Student: Which surface of the target, a DUF493 domain-containing protein from Bacteroidota, does this nanobody cover?
The target sequence: MEPSQFRDLLNENNAWPSVYMFKFICPSDASTIAEVKGLFQGEISDLVMRDSSNGNYVSITIKTRVHDAGEVITYYEKASHIKGLMAL
The starting nanobody: QVQLQESGGGLVQAGGSLRLSCAASGTISSIDTMGWYRQAPGKERELVASITRHAAIRYADSVKGRFTISRDNAKNTVYLQMNSLKPEDTAVYYCAVLVLLDLDSFEPKEYWGQGTQVTVSS

The two are predicted to dock like this:
């Protein structure tokens, strides 16, 4: 899959603007969690965190308003630079 | 356990093209990042290109415009199309994947292929 194909999938499955849900997995570490939250800078509509079974990782679910597929792609691109972070 | 199967390496003249493939198989809940690294003799291993499951792509500066990474999520396969090859691209190319094996622990695991030789003759 290439970026244009992902954009097409986003447009096929969503109407814009909308509230989009992001799910991340990262180390259970305050600085990494702060980096994830910082990507969204005051635009978080909902945030849910859940510890892994052994406590070493956390899942972070963030809902935010987005205006188009490009905004979603930009969030994923920025998230890809955070060490140890995976996007589901 | 995850197994990686690389293919597509070989010998090619400068200016030529090769397409590398790497397929991941085994016990996998999800694959996050897939990528290609290379190591030339006497040099450190370096990132060539990587792609996330949401198509966030990175390239080394030395390959931008010449190499294209893509992935097929249904086949758990990553590709590297290498065009306009130069002798400086000669290296062993390694596939690497970052996976989640299970969704309770969220423990990420990094797997590496055995490497495939790419040789670009002048």
């Amino acid at each position: 899959m290439e970026p244009s194909q992902f954009r097409d999938l986003l447009n096929e499955n969503n109407a814009w603007p909308s509230v989009y849900m992001f799910k991340f997995i990262c180390p259970s570490d305050a600085s990494t969690i702060a980096e994830v939250k910082g990507l969204f800078q005051g635009e978080i509509s909902d945030l849910v965190m859940r510890d892994s079974s052994n406590g070493n990782y956390v899942s972070i679910t963030i809902k935010t308003r987005v205006h188009d597929a490009g905004e979603v792609i930009t969030y994923y691109e920025k998230a890809s630079h955070i060490k140890g972070l995976m996007a589901l | 356990q995850v197994q990686l199967q690389e293919s597509g390496g070989g010998l090619v003249q400068a200016g030529g093209s090769l397409r590398l493939s790497c397929a991941a198989s085994g016990t996998i809940s999800s694959i996050d990042t897939m990528g290609w690294y290379r190591q030339a003799p006497g040099k450190e291993r370096e990132l060539v290109a990587s792609i996330t499951r949401h198509a966030a792509i990175r390239y080394a500066d030395s390959v931008k415009g010449r190499f294209t990474i893509s992935r097929d999520n249904a086949k758990n396969t990553v590709y590297l199309q290498m065009n306009s090859l130069k002798p400086e691209d000669t290296a062993v190319y390694y596939c690497a994947v970052l996976v989640l094996l299970d969704l309770d622990s969220f423990e990420p695991k990094e797997y590496w292929g055995q490497g495939t030789q790419v040789t670009v003759s002048s």

Tutor: It covers both ends of the chain, neighbouring helices, and a stretch of strands with an adjoining loop. CDR2 lies against the target's Pro3, Phe6, Tyr76 and terminal Leu88, CDR1 meets Met86 and Ala87, and CDR3 reaches from Met86 to Ile25 and Tyr57. Numbering is sequential along each chain, not an antibody scheme. All structures and binding changes here are computational predictions, not observations.

Student: What happens with Ile51→Phe in the binder's CDR2?

Tutor: Ile51 only grazes the target's Met1. Predicted affinity decreases sharply, and the mutant has no reliable docked position. With so little contact to lose, I suspect the ring disturbs the nanobody's own packing at the base of CDR2.

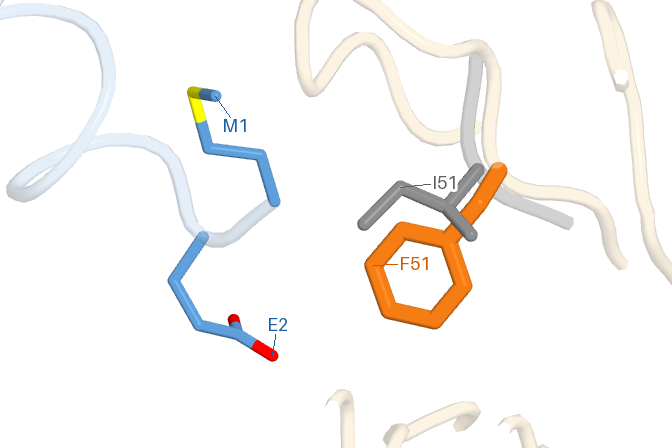
Ile51→Phe near the target's Met1 and Glu2, with the old side chain gray, the new one orange and target residues blue. In every panel, a dashed line is a polar contact in that particular model; the description keeps to bonds found in a majority of the models.

Student: And His54→Leu, further along that loop?

Tutor: His54 packs against the target's Phe6, Tyr76, Ala87 and Leu88, and hydrogen-bonds to the Leu88 backbone. The change brings a large predicted loss, leaving the complex uncertain. Leucine might suit such hydrophobic neighbours, but it has neither a flat ring nor a hydrogen-bonding side chain.

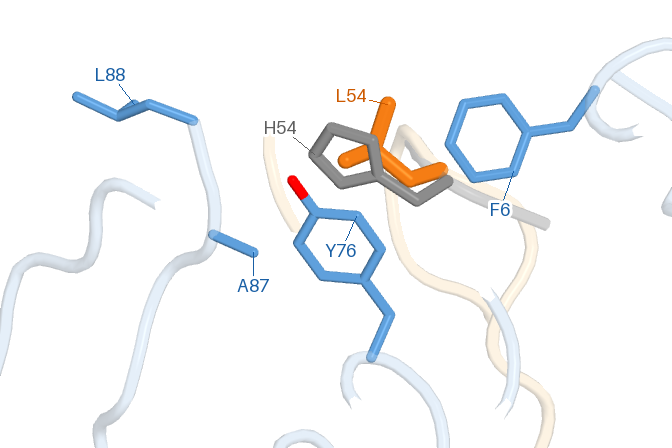
His54→Leu among the target's Phe6, Tyr76, Ala87 and Leu88.

Student: How does Thr52→Ile fare?

Tutor: This CDR2 threonine just brushes the target's Ser80. The mutant is far inferior by the score and cannot be placed with confidence. Isoleucine is bulkier and lacks the hydroxyl, so a small polar residue may be needed here.

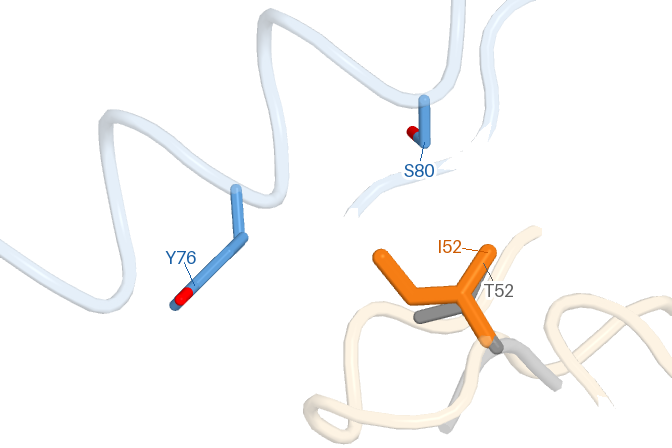
Thr52→Ile near the target's Tyr76 and Ser80.

Student: What about Phe106→Trp in CDR3?

Tutor: Phe106 rests on the target's Ile25, Ser52, Tyr57, Val58 and Ser59. Predicted affinity is essentially unchanged, so phenylalanine stays. Tryptophan keeps those partners and reaches the target's Arg50 and Asp51, while the binder's Ser105 backbone gains a hydrogen bond to the target's Ser52. The patch seems to accommodate a larger ring without rewarding it.

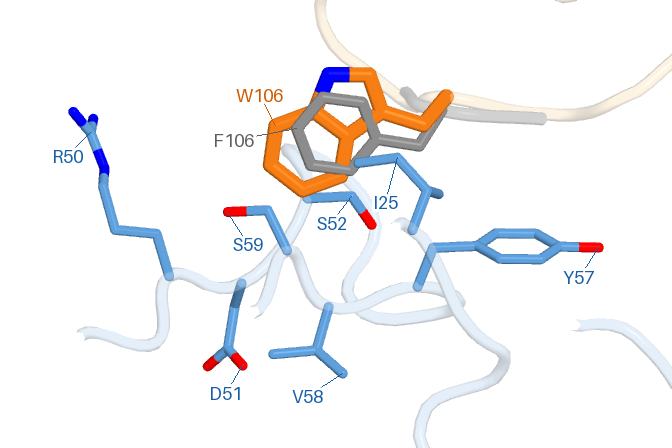
Phe106→Trp with the target's Ile25, Arg50, Asp51, Ser52, Tyr57, Val58 and Ser59.

Student: What does Thr52→Gln do?

Tutor: It again replaces the binder threonine that lightly touches the target's Ser80, and the predicted effect is negative. Glutamine packs against Ser80, but the binder's Ala56 loses contact with the target's Glu77. Since both replacements are larger than threonine, extra bulk may unsettle the loop, whether polar or not.

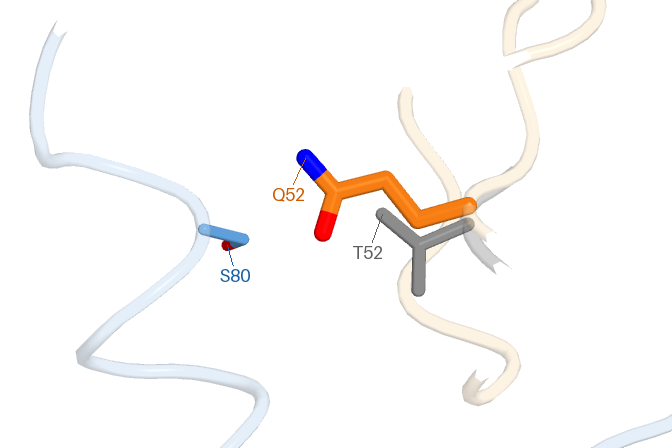
Thr52→Gln beside the target's Ser80.

Student: And Arg53→Ile, next door in CDR2?

Tutor: Arg53 lies against the target's Leu88. The change is predicted to impair binding. Isoleucine gives up that contact and only skims the target's Met1 and Ala87. It probably lacks the reach, and it removes a positive charge that could suit the target's C-terminal carboxylate.

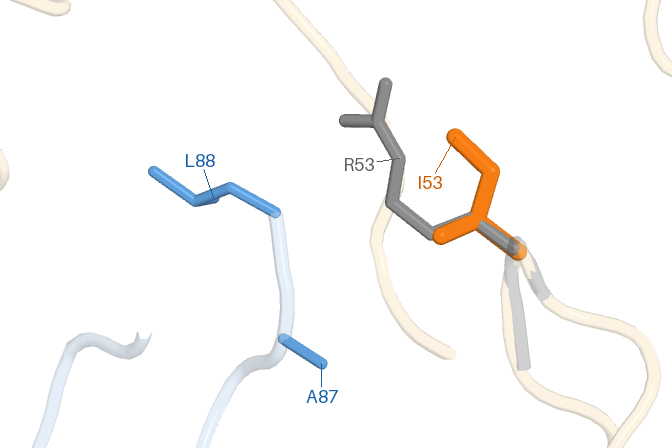
Arg53→Ile near the target's Ala87 and Leu88.

Student: What comes of Pro108→Gln?

Tutor: This CDR3 proline packs on the target's Tyr57. Predicted affinity increases, and the mutant becomes the best design so far. Glutamine keeps Tyr57 and extends to the target's Met86. Elsewhere, the binder's Asp32 loses its hydrogen bond to the Ala87 backbone, Phe106 leaves the target's Val58, and Glu107 leaves Tyr57. The longer side chain, or a backbone freed from proline's ring, may outweigh those losses.

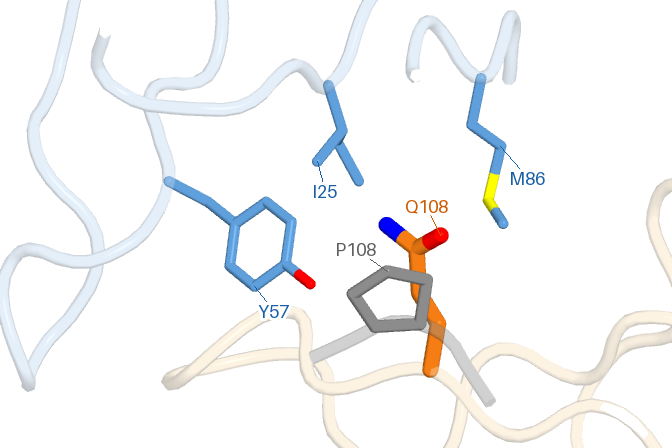
Pro108→Gln with the target's Ile25, Tyr57 and Met86.

Student: With Gln108 in place, what about Ser105→Ala?

Tutor: Ser105, in CDR3, has only glancing contact with the target's Ser52, Ser53, Asn54 and Tyr57. The result is a large predicted loss. Alanine makes the same faint contacts, so they don't explain it. Perhaps the hydroxyl helps hold CDR3 in shape.

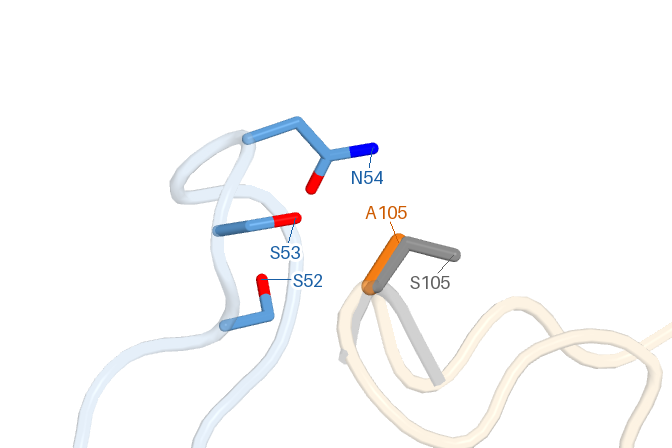
Ser105→Ala beside the target's Ser52, Ser53 and Asn54.

Student: How does Arg53→Ile behave in this background?

Tutor: The binder's arginine still packs on the target's Leu88, and this time the predicted effect is strongly negative. Isoleucine again barely reaches Met1 and Ala87. The binder's Asp32 regains its bond to the target's Ala87, Ala56 meets the target's Tyr76, and the Ser105 backbone bonds to the target's Ser52. These additions apparently cannot make up for arginine.

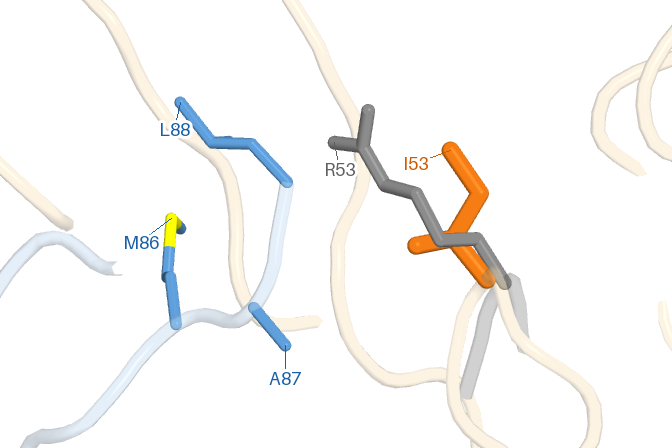
Arg53→Ile near the target's Met86, Ala87 and Leu88.

Student: What if the change is His54→Asn?

Tutor: That replaces the binder's ring lodged among the target's Phe6, Tyr76, Ala87 and Leu88, with its bond to the Leu88 backbone. Predicted affinity decreases steeply, and no dependable arrangement emerges. Asparagine can imitate some of histidine's hydrogen bonding but offers less packing surface, so polarity alone seems insufficient.

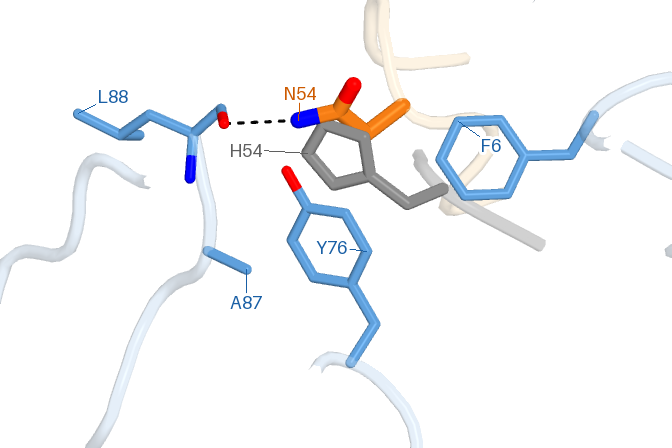
His54→Asn among the target's Phe6, Tyr76, Ala87 and Leu88.

Student: And Asp32→Asn in CDR1?

Tutor: In the best design so far, Asp32 packs on the target's Met86. The change is predicted to improve binding and is carried forward with Gln108. Asparagine keeps that packing and restores the hydrogen bond to the target's Ala87 backbone. Its amide can donate to a backbone carbonyl, which charged aspartate cannot, and losing a negative charge near the target's C-terminus may also help.

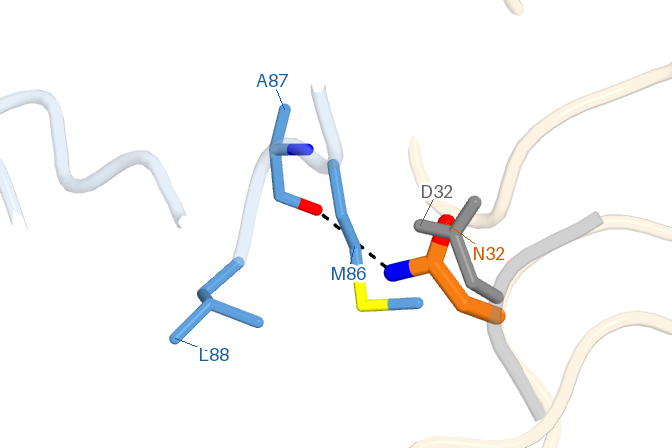
Asp32→Asn beside the target's Met86, Ala87 and Leu88.

Student: With both changes kept, what does His54→Val do?

Tutor: The binder's histidine still bonds to the target's Leu88 backbone and packs there against Phe6, Tyr76 and Ala87. The mutant is greatly inferior by the score, with no trustworthy binding mode. Valine, short and branched, presumably underfills the site, and its side chain cannot make the bond.

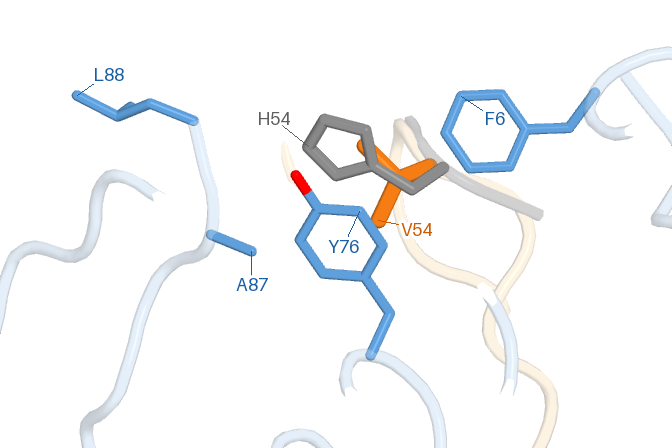
His54→Val among the target's Phe6, Tyr76, Ala87 and Leu88.

Student: And His54→Tyr?

Tutor: The same histidine contacts are at stake, from the target's Phe6 and Tyr76 to Ala87 and Leu88. This is predicted to impair binding severely. Yet tyrosine retains them all, including a hydrogen bond to the Leu88 backbone, and the binder's Leu100 gains the target's Ile25. The contacts offer no explanation, though all the replacements together suggest a site matched to histidine's particular size and polarity.

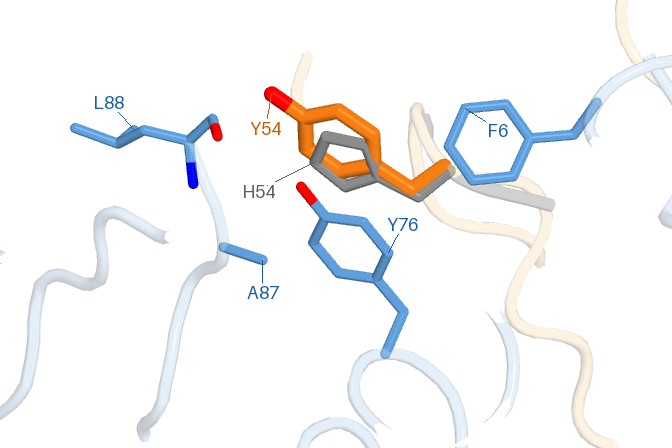
His54→Tyr among the target's Phe6, Tyr76, Ala87 and Leu88.

Student: How about Ile51→Pro?

Tutor: The binder's Ile51 has just its slight contact with the target's Met1. Predicted affinity decreases greatly, and the placement becomes unreliable. Proline removes a backbone NH and restricts the chain, which could distort the strand leading into CDR2.

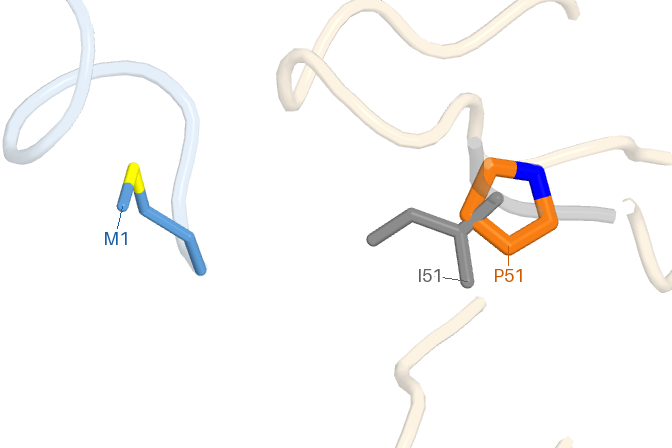
Ile51→Pro near the target's Met1.

Student: What is the effect of Arg58→Lys?

Tutor: At this stage Arg58, in CDR2, packs on the target's Ser80 and His81. The predicted effect is about neutral, and arginine is retained. Lysine keeps His81 but loses Ser80, which suggests that either long, positively charged side chain will serve.

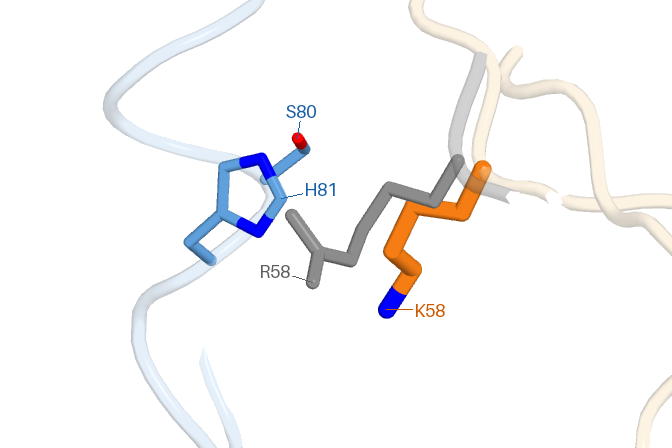
Arg58→Lys beside the target's Ser80 and His81.

Student: And Ile51→Tyr?

Tutor: Once more the binder's isoleucine starts out hardly touching the target's Met1. There is a large predicted loss. Tyrosine packs on Met1 and bonds to its backbone, as the binder's Asn73 now does too, and Leu100 gains the target's Ile25. Meanwhile the backbone of framework Arg71 trades its bond with Met1 for one with the target's Glu2. As with phenylalanine and proline, I infer that disturbing CDR2's support matters more than direct contact.

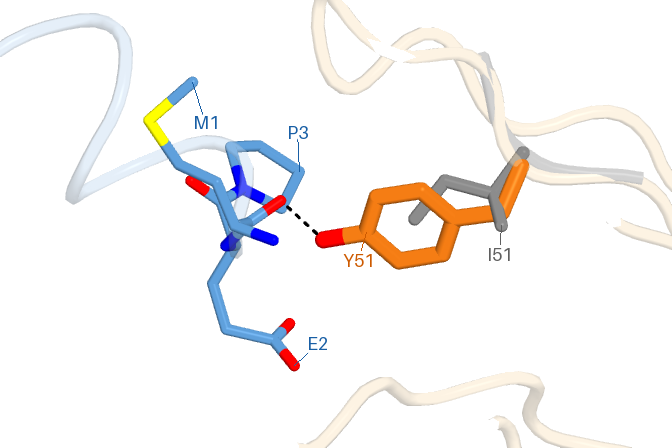
Ile51→Tyr near the target's Met1, Glu2 and Pro3.

Student: What follows from Leu100→Phe?

Tutor: This CDR3 leucine sits against the target's Met86. The predicted effect is heavily negative, and the docking is uncertain. Both residues are hydrophobic, so the likely trouble is shape: a broad, rigid ring may not fit where leucine does.

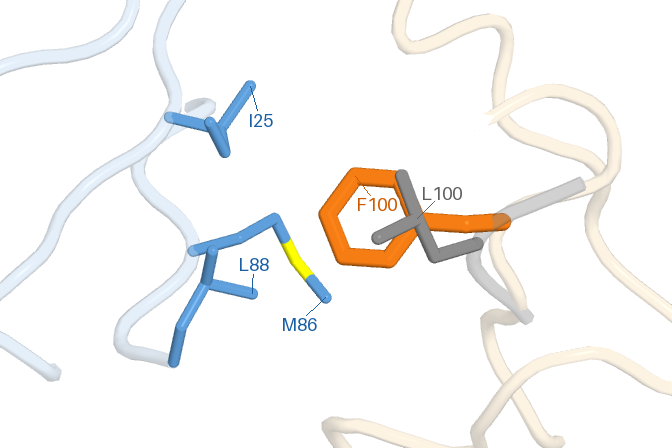
Leu100→Phe with the target's Ile25, Met86 and Leu88.

Student: What about Ala56→Val?

Tutor: Ala56, in CDR2, packs on the target's Glu77. The mutant is superior by the score and becomes the best design so far. Valine keeps Glu77 and adds the target's Tyr76. Its extra methyl groups probably fill a little space against that helix and cover part of the aromatic side chain.

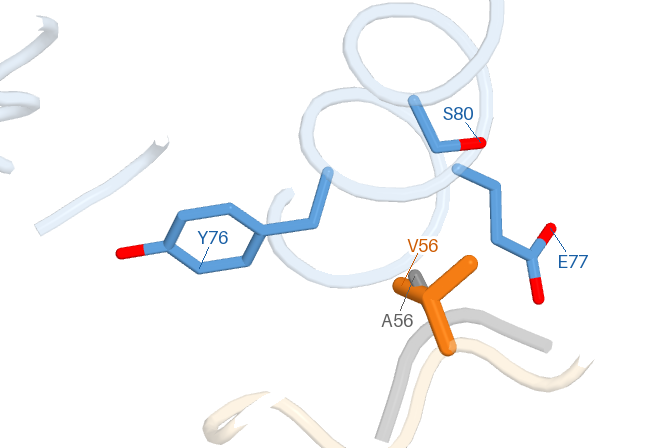
Ala56→Val with the target's Tyr76, Glu77 and Ser80.

Student: Which design is best overall?

Tutor: The one combining Pro108→Gln, Asp32→Asn and Ala56→Val. It shows a large predicted gain over the start, with a confidently modelled interface.
Its sequence: QVQLQESGGGLVQAGGSLRLSCAASGTISSINTMGWYRQAPGKERELVASITRHAVIRYADSVKGRFTISRDNAKNTVYLQMNSLKPEDTAVYYCAVLVLLDLDSFEQKEYWGQGTQVTVSS

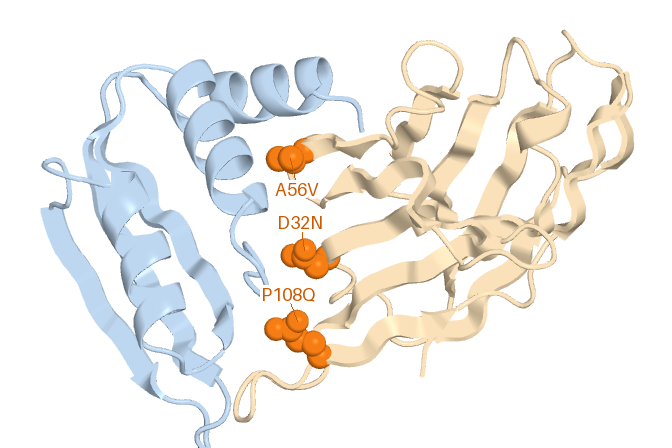
The whole final complex, with the target pale blue, the binder pale orange and the side chains that differ from the start as orange spheres.

Student: So what does this target want from a binder?

Tutor: The predictions favor histidine at binder position 54, packed among the target's Phe6, Tyr76, Ala87 and Leu88 and bonded to the Leu88 backbone. Around the target's Met86 they favor a neutral amide at binder position 32, leucine at 100 and glutamine at 108. Valine at 56 suits the helix bearing the target's Tyr76 and Glu77. Either tested aromatic serves at 106, against the target's Ile25 and Tyr57, and arginine or lysine at 58, against its His81. The binder's Leu98 also packs on Met86, and Asp104 bonds to the target's Ser53, though neither is varied here.

The predictions also favor keeping the binder's Ile51, Thr52, Arg53 and Ser105, although they touch the target little in the final model. Avoid replacing His54, putting rings at 51 or 100, enlarging 52, shortening 53 to isoleucine or removing the hydroxyl at 105. Extra contacts alone do not guarantee a predicted gain.